# Questions on a two-helix minibinder for the phage terminase small subunit

The target is the phage terminase small subunit from Escherichia.

Target sequence: MITPAQQHWQNVMAQRAGRANEGVDHAARTAHEEVLYRLRLAQARLKGVQARSAKAAIKKELLPDFSGWIEGTLEADGGQQDEVIATLMVWAIDCGDLPLALRIGAYVVRHNLIMPDNFGRTAATVLTEQICNPVLTQAGADAD

Starting binder, the first parent: EKERERKRRREKRKRKEEKELERLLRNFERAKRRLKFRIKETYKNLPPDEREKAEKKYKYMRKIFDLLEEILRAILRRLR

The predicted pose of the binder on its target:
């Protein structure tokens, strides 16, 4: 759990990270290491949970703690490789938060970020299989 | 020799992926047109409170379709 001040700091640091093309920004690098550490702790917690629905509930509980990093990263639109933002795209999908998943997904696709996928799937494949196909199936069912 | 075969397999996979993305775009364009038609019918036949609810659902789905189309077109541009 992180405070509103920490959320704001993460937002600012994510933006600085995105805007530091070739320059060294030690504070932004430290902030990225901190958010990645928090992601690793969350992943370790999830590893001990077997039920997919229980995992999704935990991801939904934890996603707000990353909102500063997400919004700052998307705002800066820097495009550097970032395991955190790529993983959070998948978490948003798993939670059924399609607007968030697609906002992050647009960024990931636009900048060709590497996905943290055990099967080596691209962002395009993940978005197609996990969002496009189900949305089209649901749209067909609703029209009926 | 092996490098040439690996390149041929990558190009075949890329063309297959491009064809699948084009199919998805056509499906989303068709779904979006059906949604527009259904909204027109809905306005004619609903009480005001139900009309507002249907309009909110339409705006949400339209937002999702627009975002997905944008993403799919960006992927397709990269493949071409």
């Amino acid at each position: 759990m992180i405070t509103p001040a920490q959320q704001h700091w993460q937002n600012v640091m994510a933006q600085r990270a995105g805007r530091a093309n070739e320059g060294v920004d030690h504070a932004a690098r430290t902030a990225h290491e901190e958010v990645l550490y928090r992601l690793r702790l969350a992943q370790a917690r999830l590893k001990g949970v077997q039920a997919r629905s229980a995992k999704a509930a935990i991801k939904k509980e934890l996603l707000p703690d990353f909102s500063g990093w997400i919004e700052g990263t998307l705002e800066a639109d820097g495009g550097q490789q970032d395991e955190v933002i790529a993983t959070l795209m998948v978490w948003a999908i798993d939670c059924g938060d399609l607007p968030l998943a697609l906002r992050i997904g647009a960024y990931v696709v636009r900048h060709n970020l590497i996905m943290p996928d055990n099967f080596g799937r691209t962002a395009a494949t993940v978005l197609t299989e996990q969002i496009c196909n189900p949305v089209l199936t649901q749209a067909g069912a609703d029209a009926d | 020799e092996k490098e040439r075969e690996r390149k041929r397999r990558r190009e075949k996979r890329k063309r297959k992926e491009e064809k699948e993305l084009e199919r998805l775009l056509r499906n989303f364009e068709r779904a979006k047109r059906r949604l527009k038609f259904r909204i027109k019918e809905t306005y004619k036949n609903l009480p005001p409170d139900e009309r507002e609810k249907a309009e909110k659902k339409y705006k949400y789905m339209r937002k999702i379709f627009d975002l997905l189309e944008e993403i799919l077109r960006a992927i397709l541009r990269r493949l071409r």

Every structure and every effect on binding below is a computed call, based on how a structure prediction model judges the interface, and none is a measurement.

## Helix 2 beside Leu102 and Val109

Q: I wonder if you could help me understand the effect of I71V/R78Y on how well the binder recognises the target.

A: Predicted recognition looks essentially the same, so the parent stays. Both residues sit on binder helix 2. Ile71 touches the target's Leu102, Ala106 and Val109; Val71 keeps the first two. Arg78 gives up a side-chain hydrogen bond to the backbone of Val109, while Tyr78 forms one with Asn112. The swaps are similar enough in role that small losses and gains may cancel.

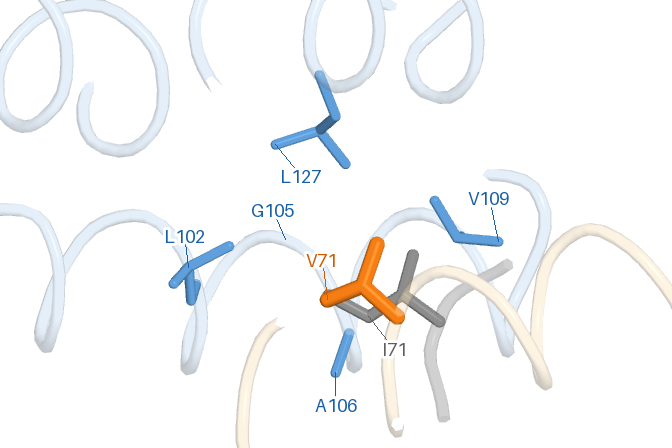
Close-up of I71V near the target's Leu102, Ala106 and Val109, with the old side chain gray, the new one orange and the target's residues blue. In every panel, a dashed line is a polar contact in that particular model; some don't hold up in repeat predictions, and the text doesn't count them.

## The middle of both helices

Q: Briefly: F28L/L68P and binding?

A: Predicted to impair it, by a large margin; the parent stays. Phe28 on helix 1 meets the target's Cys132, Val135 and Leu136, and Leu68 on helix 2 meets Leu102, Ile131 and Val135. The model cannot place this variant confidently, so its new contacts are unreadable. Proline disfavors the interior of a helix, which makes L68P a likely contributor, but the pair is not separated here.

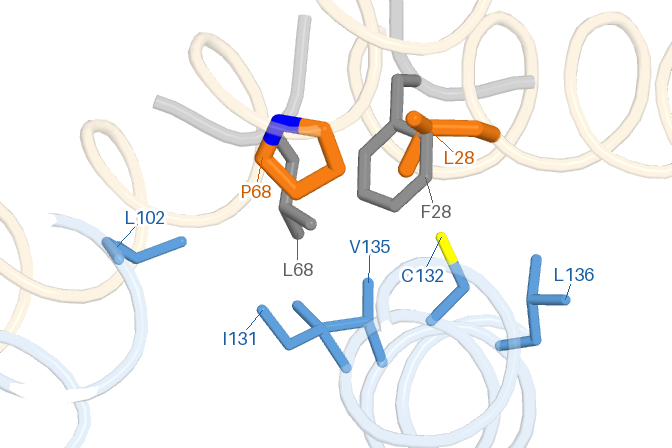
Close-up of L68P and F28L, with the target's Leu102, Ile131, Cys132, Val135 and Leu136.

Q: For the I64N variant, indicate the direction of any change in binding to the target.

A: Downward: binding is predicted to deteriorate greatly, and the parent stays. Ile64 on helix 2 lies against the target's Leu98, Pro99, Leu102 and Val135. The variant has no reliable pose to compare. Asparagine is polar, and probably a poor match for so greasy a group of neighbors.

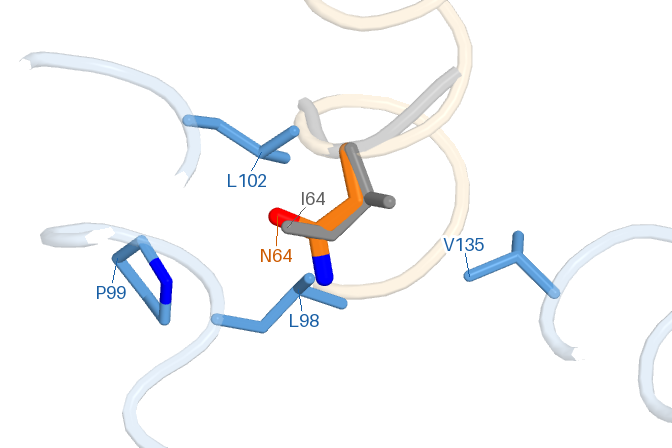
Close-up of I64N, with the target's Leu98, Pro99, Leu102 and Val135.

## Helix 1 along Val135 and Ala139

Q: Hypothetically, would E20K/R34I make this binder worse at binding the target or better?

A: Better, by a large predicted margin, and this variant becomes the new parent. Both positions are on helix 1. Residue 20 has no lasting target contact before or after. Arg34 only grazes the target's Ala143, whereas Ile34 rests on Val135 and Ala139. The pose shifts too: binder Leu24 gains Ala124 and Thr125, while Lys57 loses its salt bridge with Asp142. An apolar side chain probably suits Val135 and Ala139 better than a charged one, though the two swaps came together.

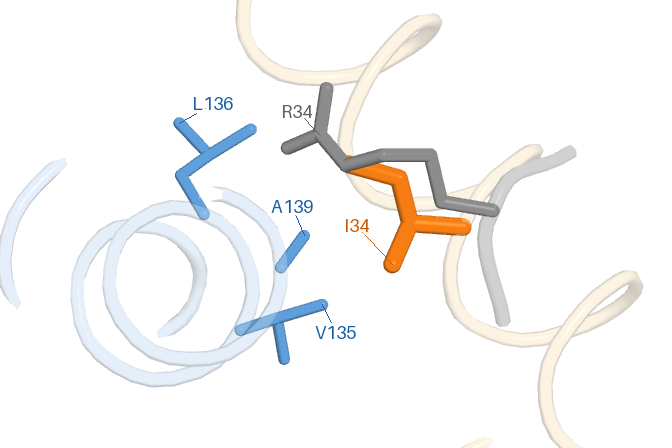
Close-up of R34I, the old binder laid onto the new pose, with the target's Val135, Leu136 and Ala139.

## Around Cys132

Q: I wonder if you could help me understand the effect of F28Y on how well the binder recognises the target.

A: Recognition suffers badly, by prediction, and the parent stays. In the shifted pose, Phe28 on helix 1 touches only the target's Cys132. The tyrosine variant gets no trustworthy pose. The swap adds little but a hydroxyl group, so that extra polarity may be what this spot tolerates poorly.

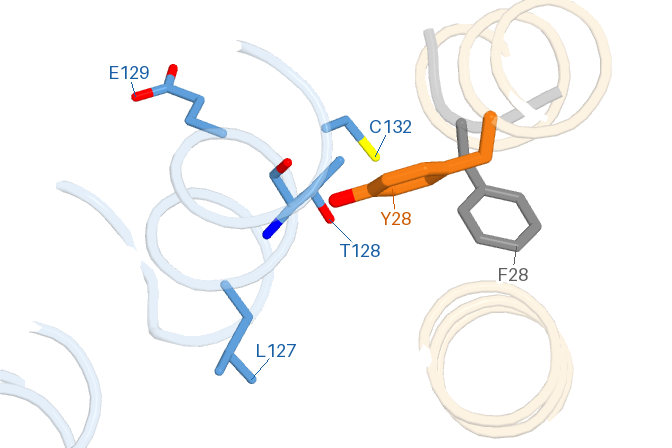
Close-up of F28Y, the variant laid onto the earlier design's pose, with the target's Leu127, Thr128, Glu129 and Cys132.

Q: Briefly: R23G/F65L and binding?

A: Predicted to impair it, by a large margin; the parent stays. Arg23 on helix 1 makes no lasting target contact, and neither does Gly23. On helix 2, Phe65 covers the target's Ile131, Cys132 and Val135, but Leu65 keeps only Val135. The pose also shifts, and Leu24 loses Ala124 and Thr125. Leucine's smaller surface may cover less here, while glycine could loosen helix 1; the pair leaves the blame shared.

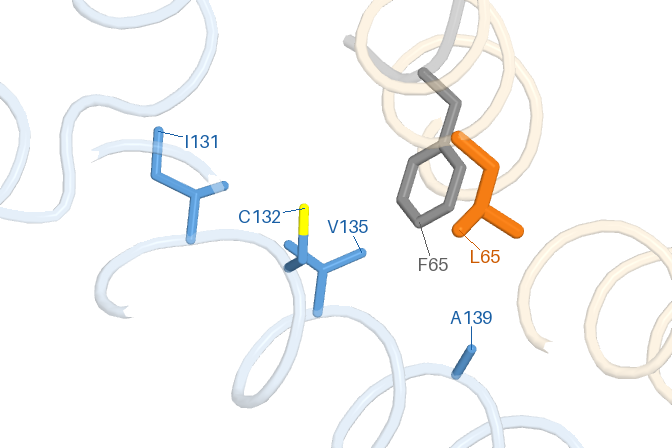
Close-up of F65L, with the target's Ile131, Cys132, Val135 and Ala139.

Q: For the A31M variant, indicate the direction of any change in binding to the target.

A: Downward: binding is predicted to deteriorate, and the parent stays. Ala31 on helix 1 sits against the target's Cys132, Val135 and Leu136. Met31 loses Val135, and its neighbor Ile34 loses both Val135 and Ala139. New contacts from Arg38 to Ala139 and from Ile75 to Arg110 do not make up for this. The longer side chain is probably too bulky for the space.

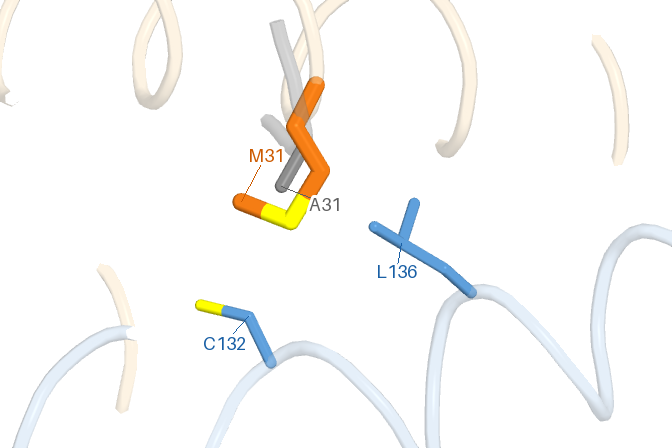
Close-up of A31M, the old binder laid onto the new pose, with the target's Cys132 and Leu136.

## Helix 2 between Leu102 and Leu127

Q: Hypothetically, would L67T/L68S make this binder worse at binding the target or better?

A: Worse, by a large predicted margin; the parent stays. Both residues are on helix 2. Thr67 keeps Leu67's contact with the target's Leu102. Leu68 reaches Leu102, Leu127, Thr128 and Ile131, but Ser68 holds only Leu127. Elsewhere, Leu24 loses Ala124 and Thr125. Serine is small and polar, so the lost apolar cover at 68 is the likelier problem, though the pair is not separated.

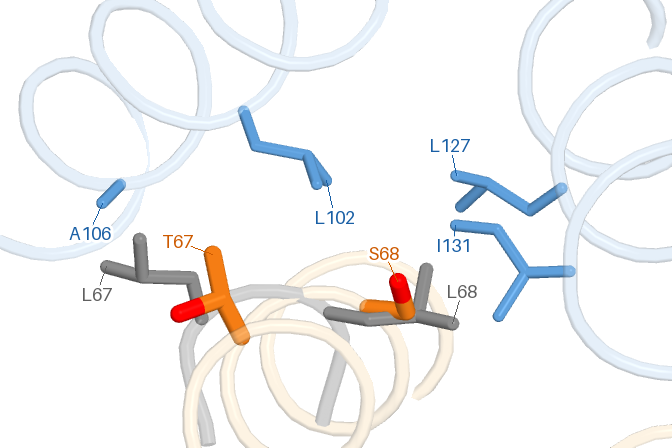
Close-up of L68S and L67T, the old binder laid onto the new pose, with the target's Leu102, Ala106, Leu127 and Ile131.

## The arginines of helix 1

Q: I wonder if you could help me understand the effect of R38D on how well the binder recognises the target.

A: Recognition suffers badly, by prediction, and the parent stays. Arg38, on helix 1, brushes only lightly against the target's Val135 and Gln138, and the aspartate variant has no dependable pose. Reversing the charge may be harmful, but such slight contacts do not explain so large an effect.

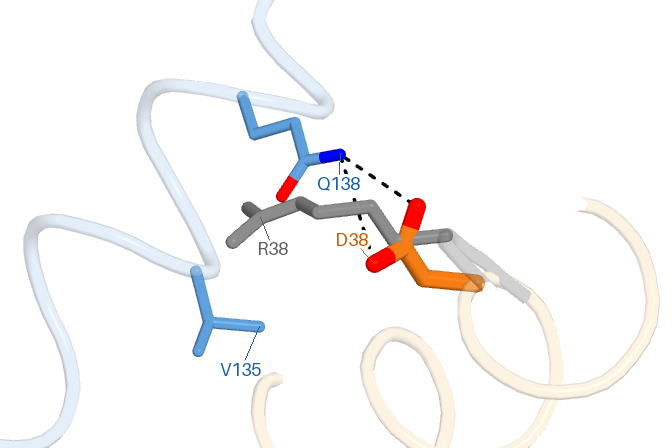
Close-up of R38D, with the target's Val135 and Gln138.

Q: Briefly: R30Q and binding?

A: Predicted to impair it, by a large margin; the parent stays. Arg30 on helix 1 lies along the target's Leu136, and Gln30 makes no lasting contact. The pose shifts, and Leu24 loses Ala124, Thr125 and Thr128. Glutamine is shorter and uncharged, so it may not replace arginine's reach.

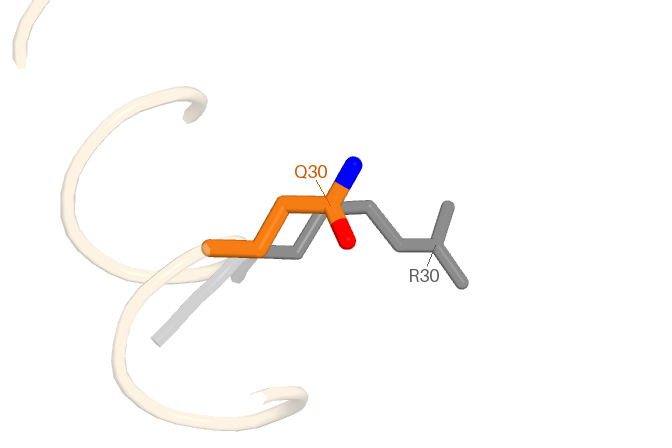
Close-up of R30Q, the old binder laid onto the new pose, with no target residue close enough to be drawn.

Q: For the R30E/A31V variant, indicate the direction of any change in binding to the target.

A: Downward: binding is predicted to deteriorate greatly, and the parent stays. These helix 1 neighbors share the target's Leu136, and Ala31 also meets Cys132 and Val135. No confident structure emerges for the variant. Glutamate reverses arginine's charge and valine is bulkier than alanine; either could hurt, and the result does not say which does.

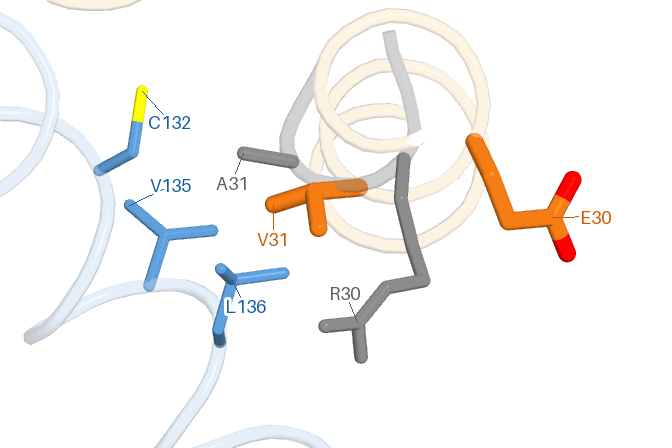
Close-up of A31V and R30E, the variant laid onto the earlier design's pose, with the target's Cys132, Val135 and Leu136.

## Cys132 and its surroundings again

Q: Hypothetically, would F28L make this binder worse at binding the target or better?

A: Better, by a plain predicted margin, and this variant becomes the new parent. Leu28, like Phe28, touches the target's Cys132. Ile34 gains Leu136, while Ile64 loses Ile131 and Arg78 loses its hydrogen bond to Val109's backbone. Leucine stays apolar in a smaller shape, which may fit better, though the contacts alone do not settle it.

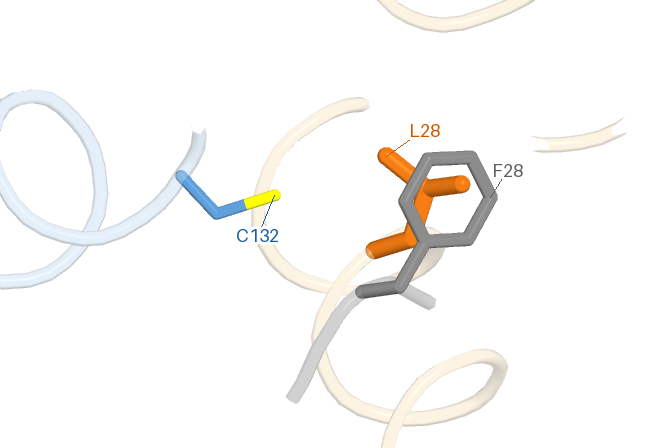
Close-up of F28L, with the target's Cys132.

Q: I wonder if you could help me understand the effect of R38K/K57R on how well the binder recognises the target.

A: Predicted recognition looks essentially the same, so the parent stays. Lys38 on helix 1 makes a hydrogen bond with the target's Gln138, where Arg38 has only a glancing contact. Residue 57 on helix 2 has no lasting target contact either way. Both swaps preserve positive charge, which may be why little changes.

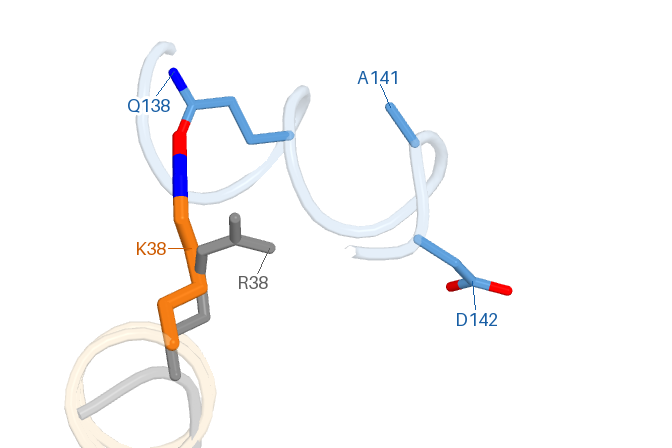
Close-up of R38K, with the target's Gln138, Ala141 and Asp142.

Q: Briefly: L28N/I64Y and binding?

A: Predicted to impair it, by a plain margin; the parent stays. Asn28 still touches the target's Cys132, and Tyr64 still meets Leu98, Pro99 and Leu102. Contact lists therefore do not explain the loss. Both swaps add polarity among apolar neighbors, a possible cause, but their effects cannot be told apart.

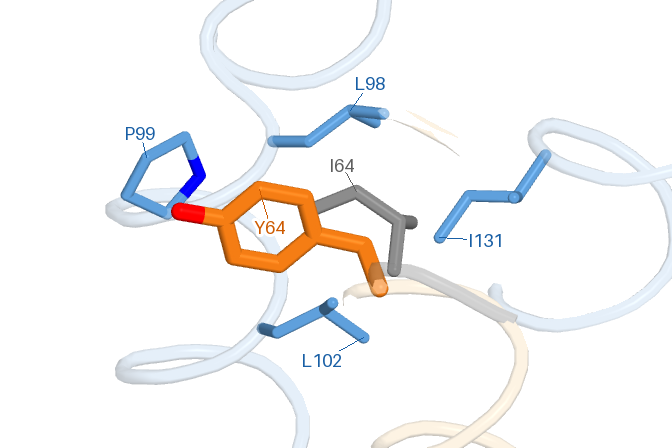
Close-up of I64Y, with the target's Leu98, Pro99, Leu102 and Ile131.

## The edges near Ala124, Thr128 and Val109

Q: For the L21Y variant, indicate the direction of any change in binding to the target.

A: No directional change is predicted, and the parent stays. Leu21 on helix 1 only skims the target's Ala124, and Tyr21 makes a fuller contact with it. One extra contact with a small residue probably adds little.

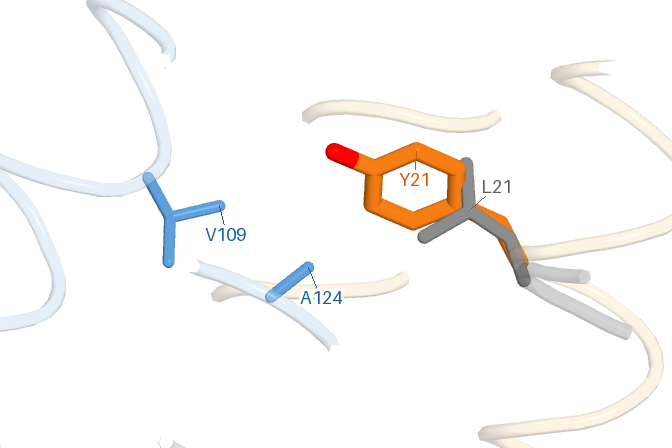
Close-up of L21Y, with the target's Val109 and Ala124.

Q: Hypothetically, would E17L make this binder worse at binding the target or better?

A: Worse, by a large predicted margin; the parent stays. Glu17 on helix 1 has no lasting target contact, and Leu17 gains just a faint one with Thr128. The binder takes up a different pose. The swap trades a charge for an apolar side chain, but the contacts do not show why that costs so much.

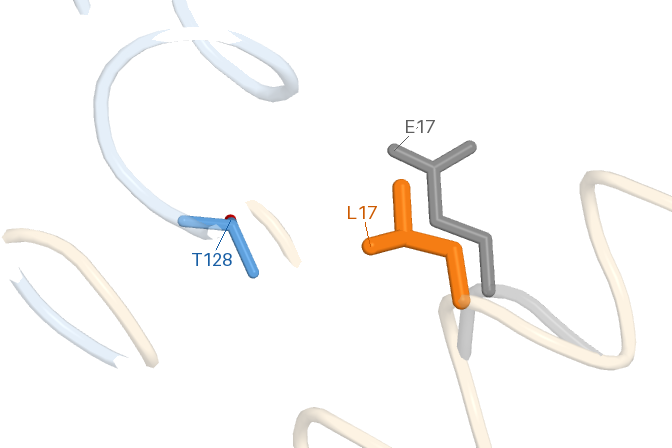
Close-up of E17L, the old binder laid onto the new pose, with the target's Thr128.

Q: I wonder if you could help me understand the effect of I75T on how well the binder recognises the target.

A: Predicted recognition looks essentially the same, so the parent stays. Ile75 on helix 2 touches the target's Val109 and Arg110; Thr75 keeps Val109 alone. Threonine is smaller but still has a methyl group to offer Val109, which may be enough here.

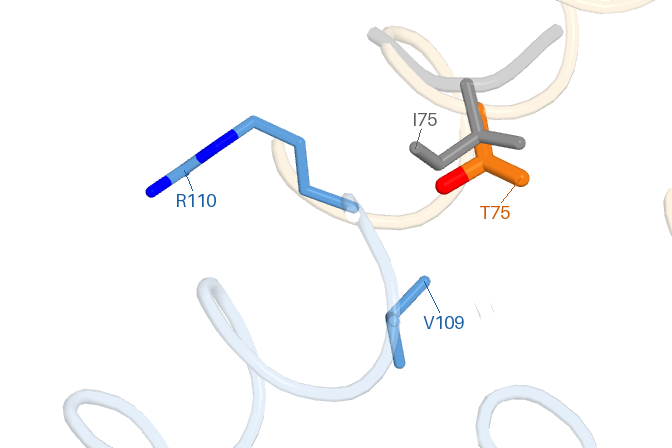
Close-up of I75T, with the target's Val109 and Arg110.

## Helix 1 beside Leu136

Q: Briefly: I34R and binding?

A: Predicted to impair it, by a plain margin; the parent stays. Ile34 lies on the target's Val135, Leu136 and Ala139, while Arg34 moves to Ala143. The pose shifts, and Leu24 trades Ala124 and Thr125 for Cys132. With residue 20 unchanged, this isolates position 34 and supports an apolar side chain there.

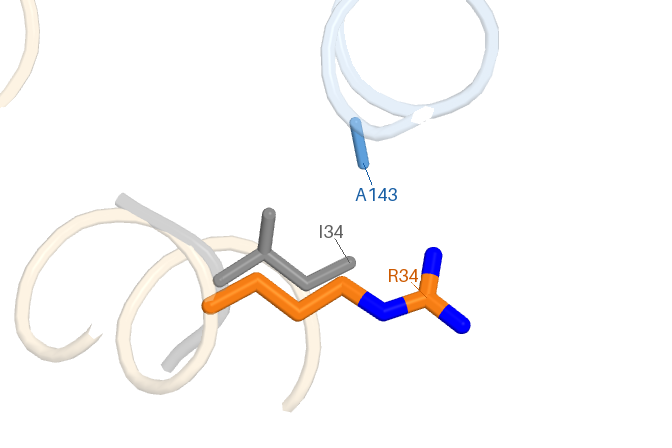
Close-up of I34R, the old binder laid onto the new pose, with the target's Ala143.

Q: For the N27K variant, indicate the direction of any change in binding to the target.

A: No directional change is predicted, and the parent stays. Asn27 on helix 1 just reaches the target's Leu136. Lys27 touches it more fully, adds a salt bridge with Glu129 and a hydrogen bond with Asn133, yet Ile34 loses Leu136. That loss may offset the polar gains.

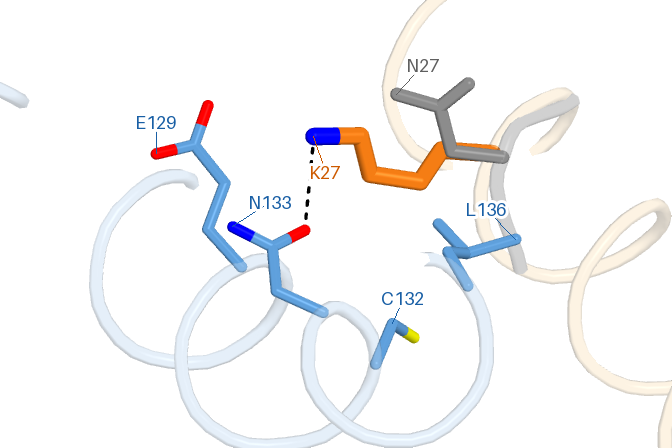
Close-up of N27K, with the target's Glu129, Cys132, Asn133 and Leu136.

The best design overall is the parent that F28L produced. It carries E20K, F28L and R34I, and is predicted to bind far better than the starting binder.

Final binder: EKERERKRRREKRKRKEEKKLERLLRNLERAKRILKFRIKETYKNLPPDEREKAEKKYKYMRKIFDLLEEILRAILRRLR

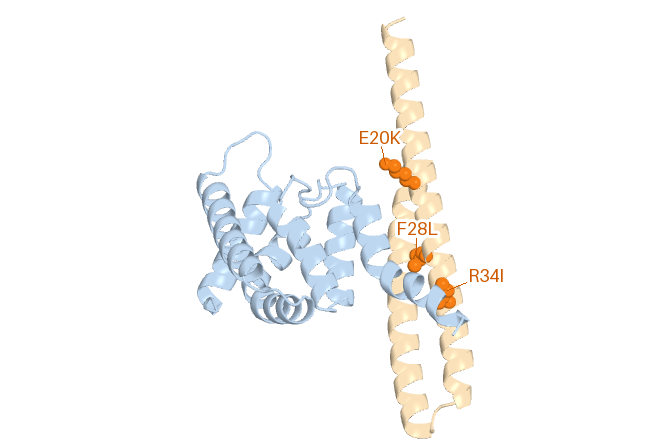
The whole final complex, target pale blue and binder pale orange, with the side chains that differ from the start as orange spheres.

## What this target wants from a binder

The predictions favor two helices that present a continuous apolar face. On helix 1, Leu24, Leu28, Ala31 and Ile34 cover a strip of the target from Ala124 to Ala139. Position 28 favors leucine over phenylalanine, and tyrosine fares badly. Position 34 favors isoleucine over arginine. Position 31 favors small alanine over methionine.

On helix 2, Ile64, Phe65, Leu68 and Ile71 meet the target's Leu98 to Val109 and Ile131 to Val135. Asparagine at 64 is predicted to be very costly. Keeping Phe65 and Leu68 looks prudent, although their replacements were tried only alongside other swaps. The edge is more forgiving: threonine at 75 is tolerated.

Charge matters on helix 1 as well. The predictions favor arginine over glutamine at 30 and disfavor aspartate at 38, where lysine appears acceptable. Glu17 is best left alone, even though its contacts do not explain why.

What to avoid, then, is polar side chains within the apolar face, extra bulk at 31, and proline within a helix, the last resting on a paired variant and general chemistry. An added contact is no guarantee either: Tyr21 and Lys27 both gain some without any predicted benefit.